The surface this nanobody covers lies near the N-terminus of its target, an addiction module toxin of the RelE/StbE family from Bacillota. There, a strand and neighbouring helices form a hydrophobic patch bordered by lysines.

Target sequence: MSYKITYSKAFKKHYKKLSDTEKKQTKKKLKFFIENPTHPSLRTKKIQGTNGIWESSVNMDIRILWFYENNELIFLLDIGHHDILDKY

Starting nanobody: EVQLVESGGGLVQAGGSLRLFCAASGFTGNPLVMAWLRQAPGKRREWVAYIDLFGDIYYADSVRDRFTISRDNAKNTVSLQMNSLKPEDTAIYFCAAAISPIEDQDNVEGQMDHWGQGTQVTVSS

Co-folded model of the target and the binder:
């Protein structure tokens, strides 16, 4: 099942600050994310103590925080380094 | 079945403006890239603008600062605002979509997976 994806202003702002290499890596992972946000290569996990926030990995350093908005739509909450959860 | 349907083409005088629209249906999610390409009579089809799912935008040099692309991920729509139109902009404009990232700007056309039937834009002097 594929999802449509929207994103927060924070996600867009932080994505734009990524290096060209990091942006390229993020776009490559996006194909897996659209097809299956729990694809093994994404190392997706549910963040305990939150109201449905999930974390997926772009690489060893870059993380995406997101949640299911409904059965067809995923909301990308934020992107950044693996310490991104300190803000949530 | 994936379908892309363009609209908004027409006849306009030089210096004028047009806004093209494209609606994609049949995707269960989002295409990674939505794009506009154009083909003038007797010429190869060339890319004009494309926008990815994260909102990164790319323009061909010939249209930079005159054209603006935007997309709505929730609706899978893309639009192209064309200002300061010139006779050289006369072409059939195609909406296209790719399910993979664009890795080679020298061959944007070849990386598109789905195509609309095109809409005519004619700019008179």
């Amino acid at each position: 099942m594929s999802y449509k994806i929207t994103y927060s202003k924070a996600f867009k702002k932080h994505y734009k600050k990524l290096s060209d290499t990091e942006k390229k890596q993020t776009k490559k992972k996006l194909k897996f994310f659209i097809e299956n946000p729990t694809h093994p290569s994404l190392r997706t996990k549910k963040i305990q103590g939150t109201n449905g926030i999930w974390e997926s990995s772009v690489n060893m350093d870059i993380r995406i925080l997101w949640f299911y908005e409904n059965n067809e739509l995923i909301f990308l909450l934020d992107i950044g380094h693996h310490d991104i959860l300190d803000k949530y | 079945e994936v379908q892309l349907v363009e609209s908004g083409g027409g006849l306009v005088q030089a210096g004028g403006s047009l806004r093209l629209f494209c609606a994609a249906s049949g995707f269960t999610g989002n295409p990674l890239v939505m794009a506009w390409l154009r083909q003038a009579p007797g010429k190869r089809r060339e890319w004009v603008a494309y926008i990815d799912l994260f909102g990164d935008i790319y323009y061909a040099d010939s249209v930079r600062d005159r054209f603006t692309i935007s997309r709505d991920n929730a609706k899978n729509t893309v639009s192209l605002q064309m200002n300061s139109l010139k006779p050289e902009d006369t072409a059939i404009y195609f909406c296209a979509a790719a399910i993979s990232p664009i890795e080679d700007q020298d061959n944007v056309e070849g990386q598109m997976d789905h195509w609309g039937q095109g809409t005519q834009v004619t700019v008179s002097s």

Residues are numbered sequentially along each chain, without an antibody scheme. At the start, binder L32, L53 and F54 cover the patch, binder D52, D56 and Y58 gather around target K27, and binder N30 hydrogen-bonds to the strand. All structures and binding outcomes here are computed predictions, with no experiment behind them.

## Mutant 1

What is the expected affinity change for the F54M variant?

An increase. In CDR2, binder F54 lies against target Y7, F11, Y15, T26, L30 and L76. Methionine gives up T26 and L76, while binder L32 and L53 lose their contact with target L30. A flexible chain may fit the patch more comfortably, though the contacts alone do not explain the gain. F54M is carried forward.

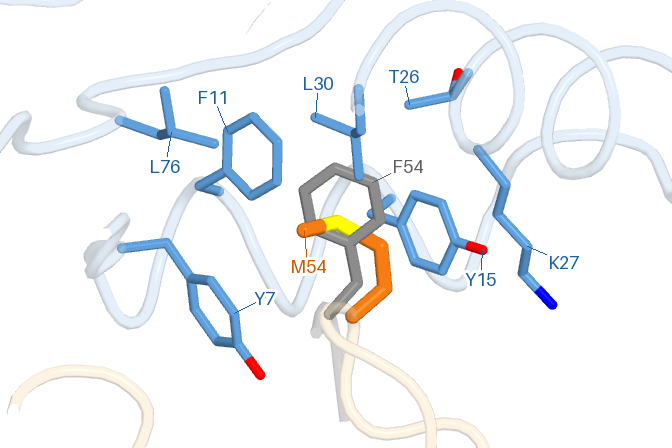
F54M near target Y7, F11, Y15 and L30, with the old side chain gray, the new one orange and target residues blue. The close-ups each come from a single predicted structure, whose polar contacts are dashed; the discussion ignores those that don't recur across predictions.

## Mutant 2

Is M54F with I99T predicted to improve binding to the target?

No, it should make binding worse. The restored ring regains target T26 and L76 but no longer rests against Y7, whose hydrogen bond passes from the backbone of binder L53 to that of F54. In CDR3, either residue at 99 only grazes target K31. Given the first mutant, phenylalanine is the likelier cause.

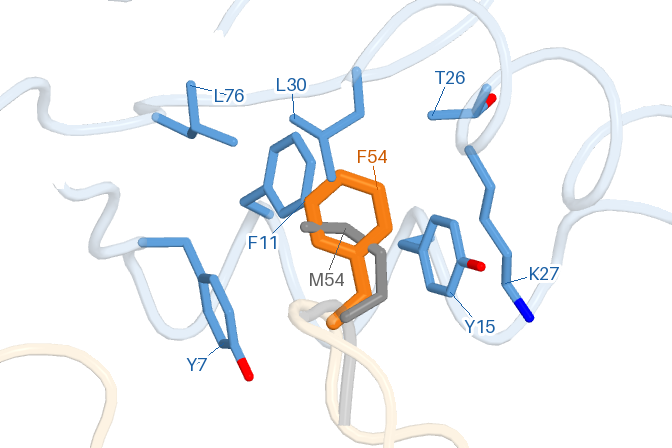
M54F among target Y7, F11, Y15, T26, L30 and L76.

## Mutant 3

How would you characterise the modelled effect of N30F with I99R?

Strongly unfavourable, with no reliable bound structure. Phenylalanine lacks the amide through which binder N30, in CDR1, bonds to the backbone of target I5. Arginine brings positive charge near target K31. Either swap could be responsible.

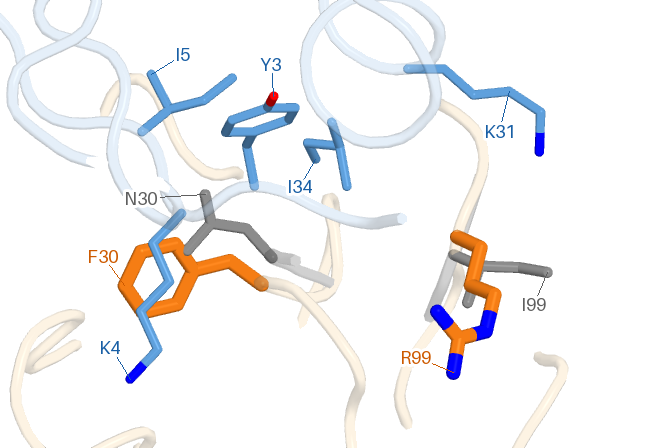
N30F and I99R with target K4, I5 and K31.

## Mutant 4

Would the nanobody bind better or worse after G29E and M54S?

Far worse, according to the prediction, which cannot place it with confidence. Serine is probably too small and polar to replace binder M54 against target Y7, F11, Y15 and L30. Glutamate also adds bulk where binder G29 skims the target's N-terminus, so the blame cannot be divided.

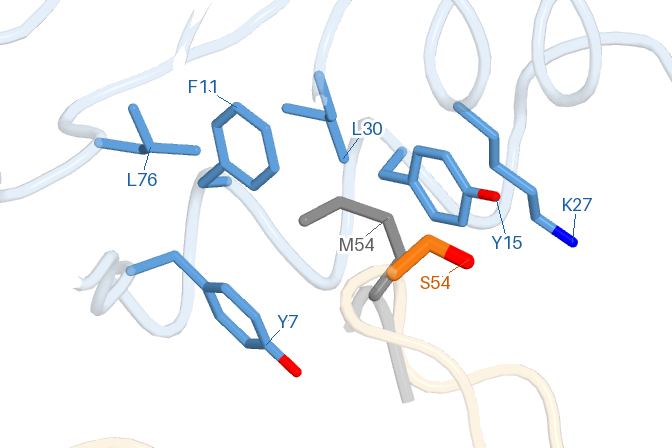
M54S, overlaid on the earlier pose, near target Y7, F11, Y15 and L30.

## Mutant 5

What affinity change is expected from G55Y with D56I?

A large decrease, and the binding position becomes uncertain. Binder D56 hydrogen-bonds to target Y15 and forms a salt bridge with K27, and isoleucine can do neither. The tyrosine may also crowd CDR2, where G55 lightly touches target Y7.

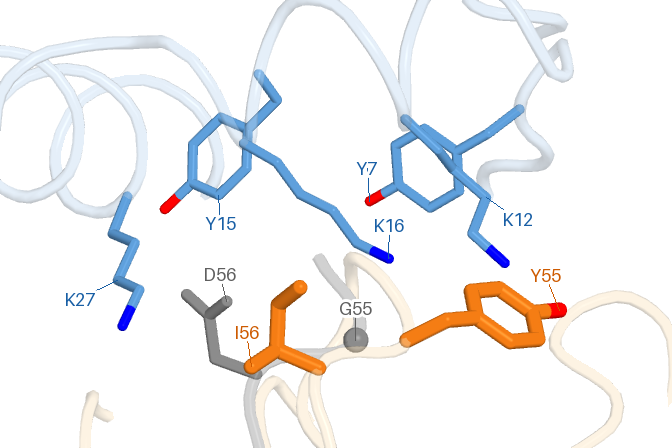
G55Y and D56I beside target Y7, Y15 and K27.

## Mutant 6

Does G29T with I99V improve predicted binding?

No, it weakens it. Binder T29 settles against target S2, the V99 backbone bonds to target K31, and binder L53 reaches target L30. However, binder T28 loses its hydrogen bond to target S2, and M54 slips off target Y7. These losses may outweigh the new contacts.

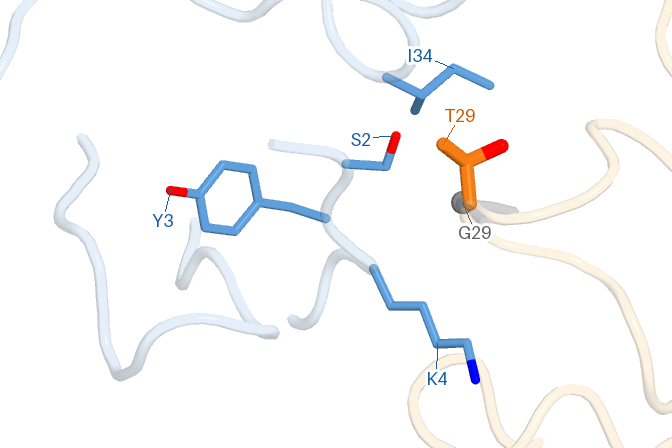
G29T next to target S2, Y3, K4 and I34.

## Mutant 7

What is the computed effect of N30Y with L53Q on binding?

Binding is predicted to suffer badly, and no convincing complex emerges. Both original residues meet target I5: binder N30 bonds to its backbone and L53 lies against it. A bulky ring at one position and a polar amide at the other plausibly loosen this hold on the strand.

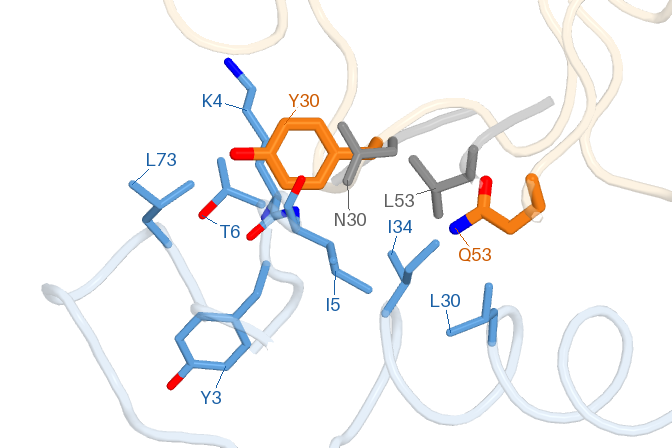
N30Y and L53Q, overlaid on the earlier pose, near target K4, I5 and L30.

## Mutant 8

Is binding expected to be better or worse after N30L and E103D?

Much worse, with no dependable placement on the target. Leucine cannot make the side-chain hydrogen bond from binder N30 to target I5. In CDR3, aspartate keeps the charge of E103 but may be too short for its salt bridge with target K24.

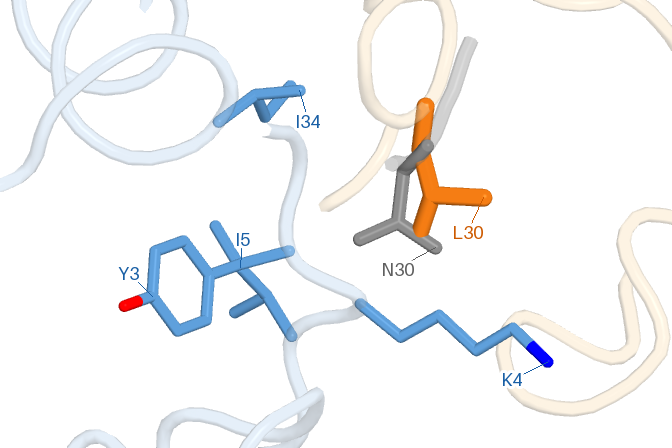
N30L near target Y3, K4, I5 and I34.

## Mutant 9

What is the expected affinity change for I99T alone?

None to speak of. The backbone of binder T99 gains a hydrogen bond to target K31 while binder S100 loses one, apparently an even trade. This supports M54F as the cause of the decline in mutant 2. The best design so far still carries only F54M.

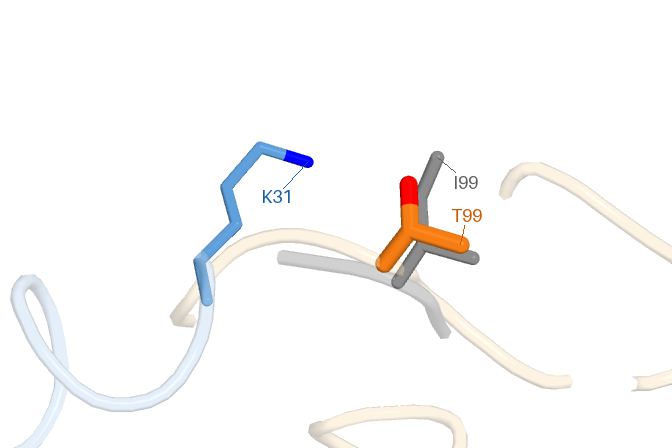
I99T beside target K31.

## Mutant 10

Do L53Q and M54V improve modelled binding?

No, they make it far worse and leave the complex poorly defined. Glutamine puts a polar group where binder L53 meets target I5. Valine is hydrophobic, but being short and branched near the backbone, it may not reach into the patch as methionine does. Neither swap is tested alone.

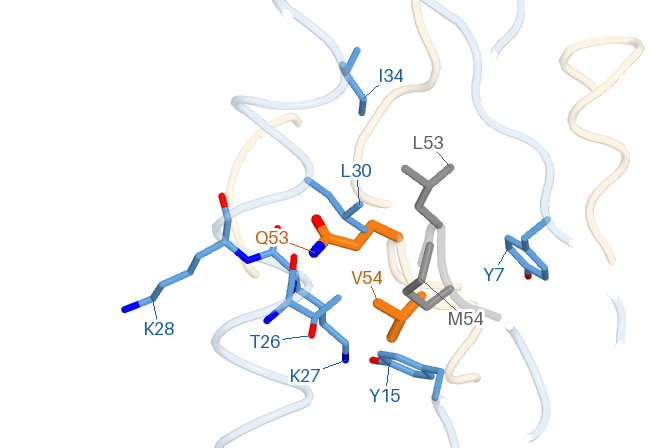
L53Q and M54V, overlaid on the earlier pose, with target Y7, Y15 and L30.

## Mutant 11

How would you describe the predicted effect of D52S with L53D?

Very unfavourable, with no trustworthy bound arrangement. Serine removes the charge that pairs binder D52 with target K27. The new aspartate next door does not rescue this, perhaps because it replaces a leucine facing hydrophobic target I5, where burying a charge would be costly.

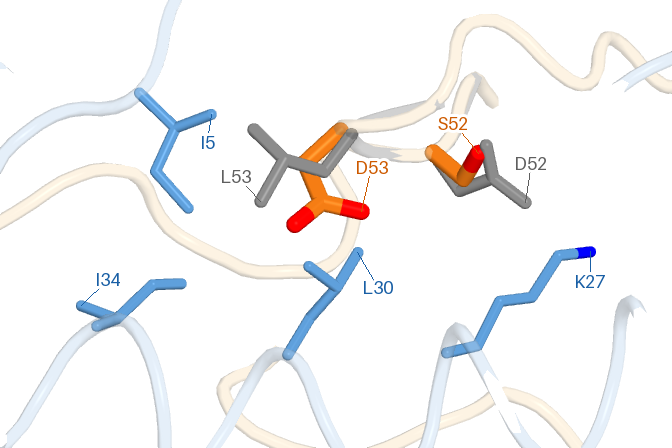
D52S and L53D, overlaid on the earlier pose, near target I5, K27 and L30.

## Mutant 12

Would the nanobody bind better or worse after N30L alone?

Far worse in the prediction, again without a reliable structure. This swap is enough for a collapse like that of mutant 8, so the effect of E103D remains unknown. Leucine is similar in size to asparagine, which suggests that the missing hydrogen bond to the backbone of target I5 is what matters.

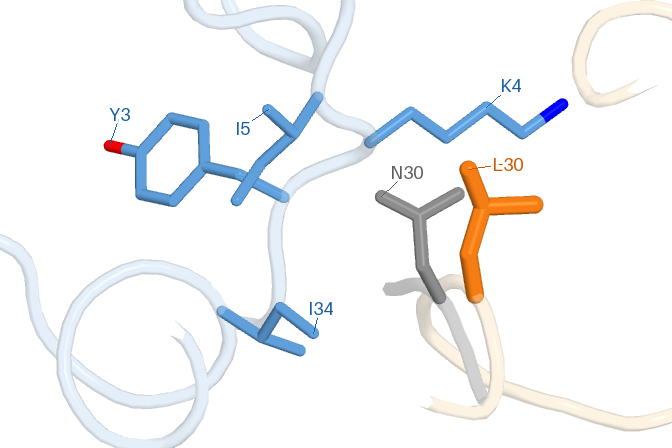
N30L alongside target K4 and I5.

## Mutant 13

What affinity change is expected for D56F with E103D?

A steep drop, with no clear binding position. Phenylalanine cannot reproduce the polar links from binder D56 to target Y15 and K27, and shortening binder E103 may strain its pairing with target K24. Both mutants that remove D56 fare badly, though each includes a second swap.

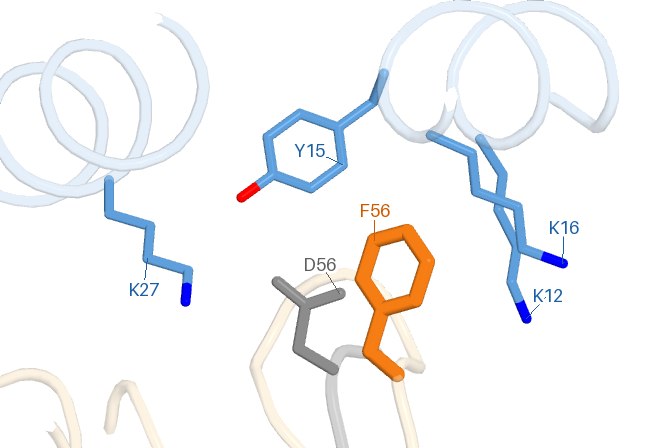
D56F near target K12, Y15, K16 and K27.

## Mutant 14

Is G29R predicted to improve binding?

No, it should make binding much worse, and the nanobody can no longer be confidently placed. Binder G29 sits close to target S2, Y3, K4 and I34. Arginine may be too large for that space, be repelled by K4, or disturb a loop shape that glycine permits.

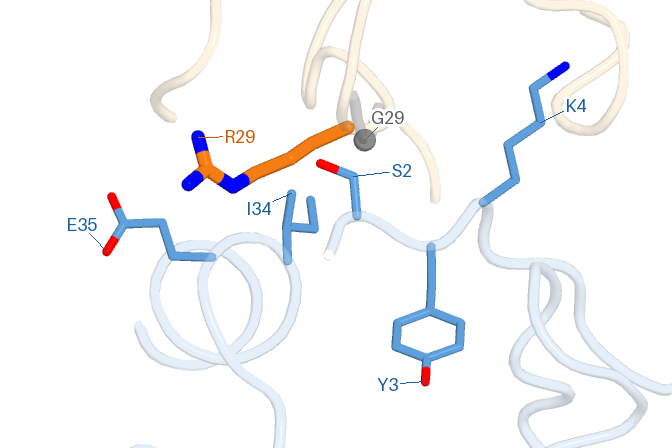
G29R with target S2, Y3, K4, I34 and E35.

## Mutant 15

What is the modelled effect of L32E with S100Y?

Unfavourable. Binder L32 rests against target K31, and binder S100 hydrogen-bonds to it. Glutamate might seem a natural partner for lysine, yet it finds no lasting contact, and the tyrosine only brushes K31.

Elsewhere, binder T28 loses its bond to target S2, and binder L53 and M54 let go of target Y7. New hydrogen bonds from binder G55 to target Y7 and from framework N73 to target I5 apparently do not compensate.

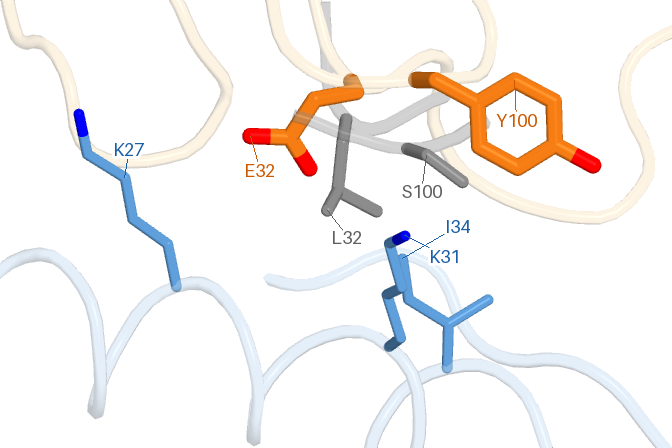
L32E and S100Y around target K27, K31 and I34.

## Mutant 16

Is binding predicted to be better or worse after P31F and M54L?

Better. Binder L54 keeps target Y7, Y15 and L30 but not F11, and neither residue at binder position 31 holds a stable contact. The hydrogen bonds from binder T28 to target S2 and from L53 to target Y7 disappear, so the contacts leave the gain unexplained. Leucine may fill the patch with less flexibility to lose, or phenylalanine may reshape CDR1. Both swaps are carried forward.

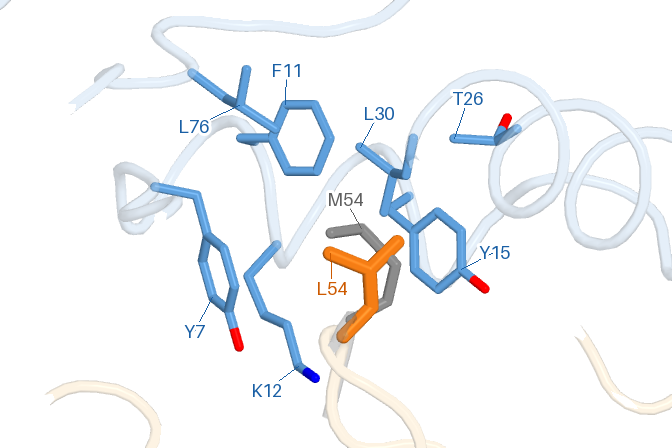
M54L among target Y7, F11, Y15 and L30.

## Mutant 17

What is the expected affinity change for F27Y with I99T?

An increase. In the best design so far, binder I99 leans on target K31, whereas threonine hydrogen-bonds to that lysine through both backbone and side chain. In CDR1, Y27 touches target S2 more lightly than F27 does and grazes target I34, while framework A74 loses a backbone bond to target K4.

The bonds to K31 may help, but I99T is neutral in an earlier background, so neither swap can take sole credit. Both are kept.

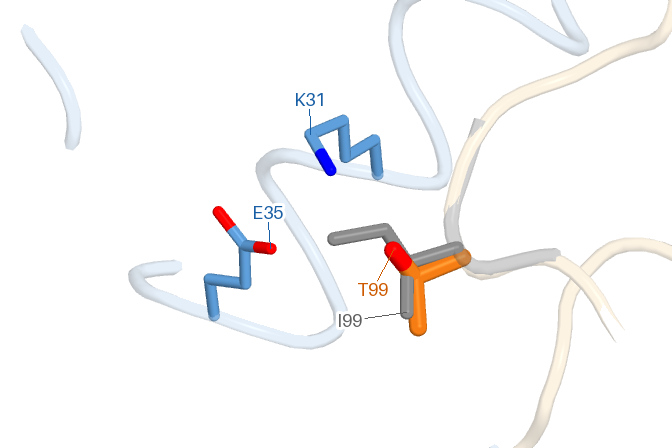
I99T beside target K31 and E35.

## Mutant 18

Does N30T improve predicted binding?

No, it is roughly neutral, and the swap is not kept. Threonine preserves the hydrogen bond to the backbone of target I5, probably the reason it is tolerated where leucine is not, although it no longer lies against target K4. Binder T28 gains a bond to target S2, binder L53 replaces L32 against target L30, and binder T99 loses its side-chain bond to target K31.

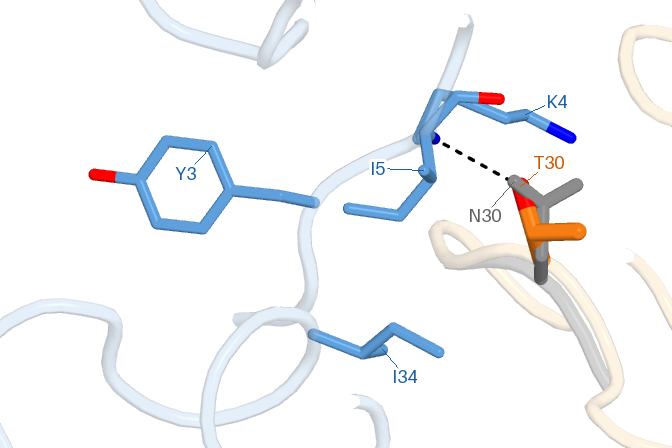
N30T near target Y3, K4, I5 and I34.

## What this target wants

The best design overall is mutant 17, which differs from the start by F27Y, P31F, F54L and I99T. It is predicted to bind far better than the starting nanobody, with moderate confidence in the modelled interface.

Final sequence: EVQLVESGGGLVQAGGSLRLFCAASGYTGNFLVMAWLRQAPGKRREWVAYIDLLGDIYYADSVRDRFTISRDNAKNTVSLQMNSLKPEDTAIYFCAAATSPIEDQDNVEGQMDHWGQGTQVTVSS

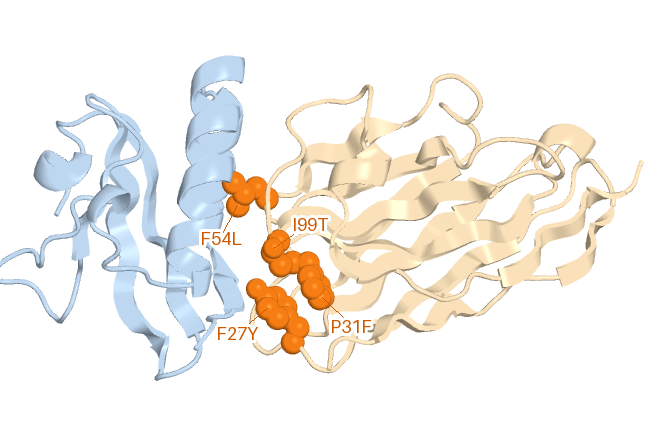
The final complex, with the target pale blue, the binder pale orange and side chains that differ from the start as orange spheres.

The predictions favour a hydrophobic centre with polar anchors around it. Binder position 54 does best with leucine or methionine against target Y7, F11, Y15 and L30, all of which L54 contacts in the final design. Phenylalanine is less suitable, and serine and valine appear only in double mutants that fare badly. Leucines at binder 53 and 32 extend the centre over target I5, L30, K31 and I34.

At the strand, binder position 30 appears to need a small hydrogen-bonding side chain, asparagine or threonine, for the backbone of target I5, and position 29 is best left as glycine. Binder D52 and D56 supply negative charges for target K27, supported by Y58 and P101, while threonine at binder 99 can partner target K31.

The predictions argue most directly against leucine at binder 30 and arginine at 29. With less certainty, since the evidence comes from paired swaps, they also discourage aromatic rings at binder 30, polar or charged residues at 32 and 53, and the loss of either aspartate facing target K27.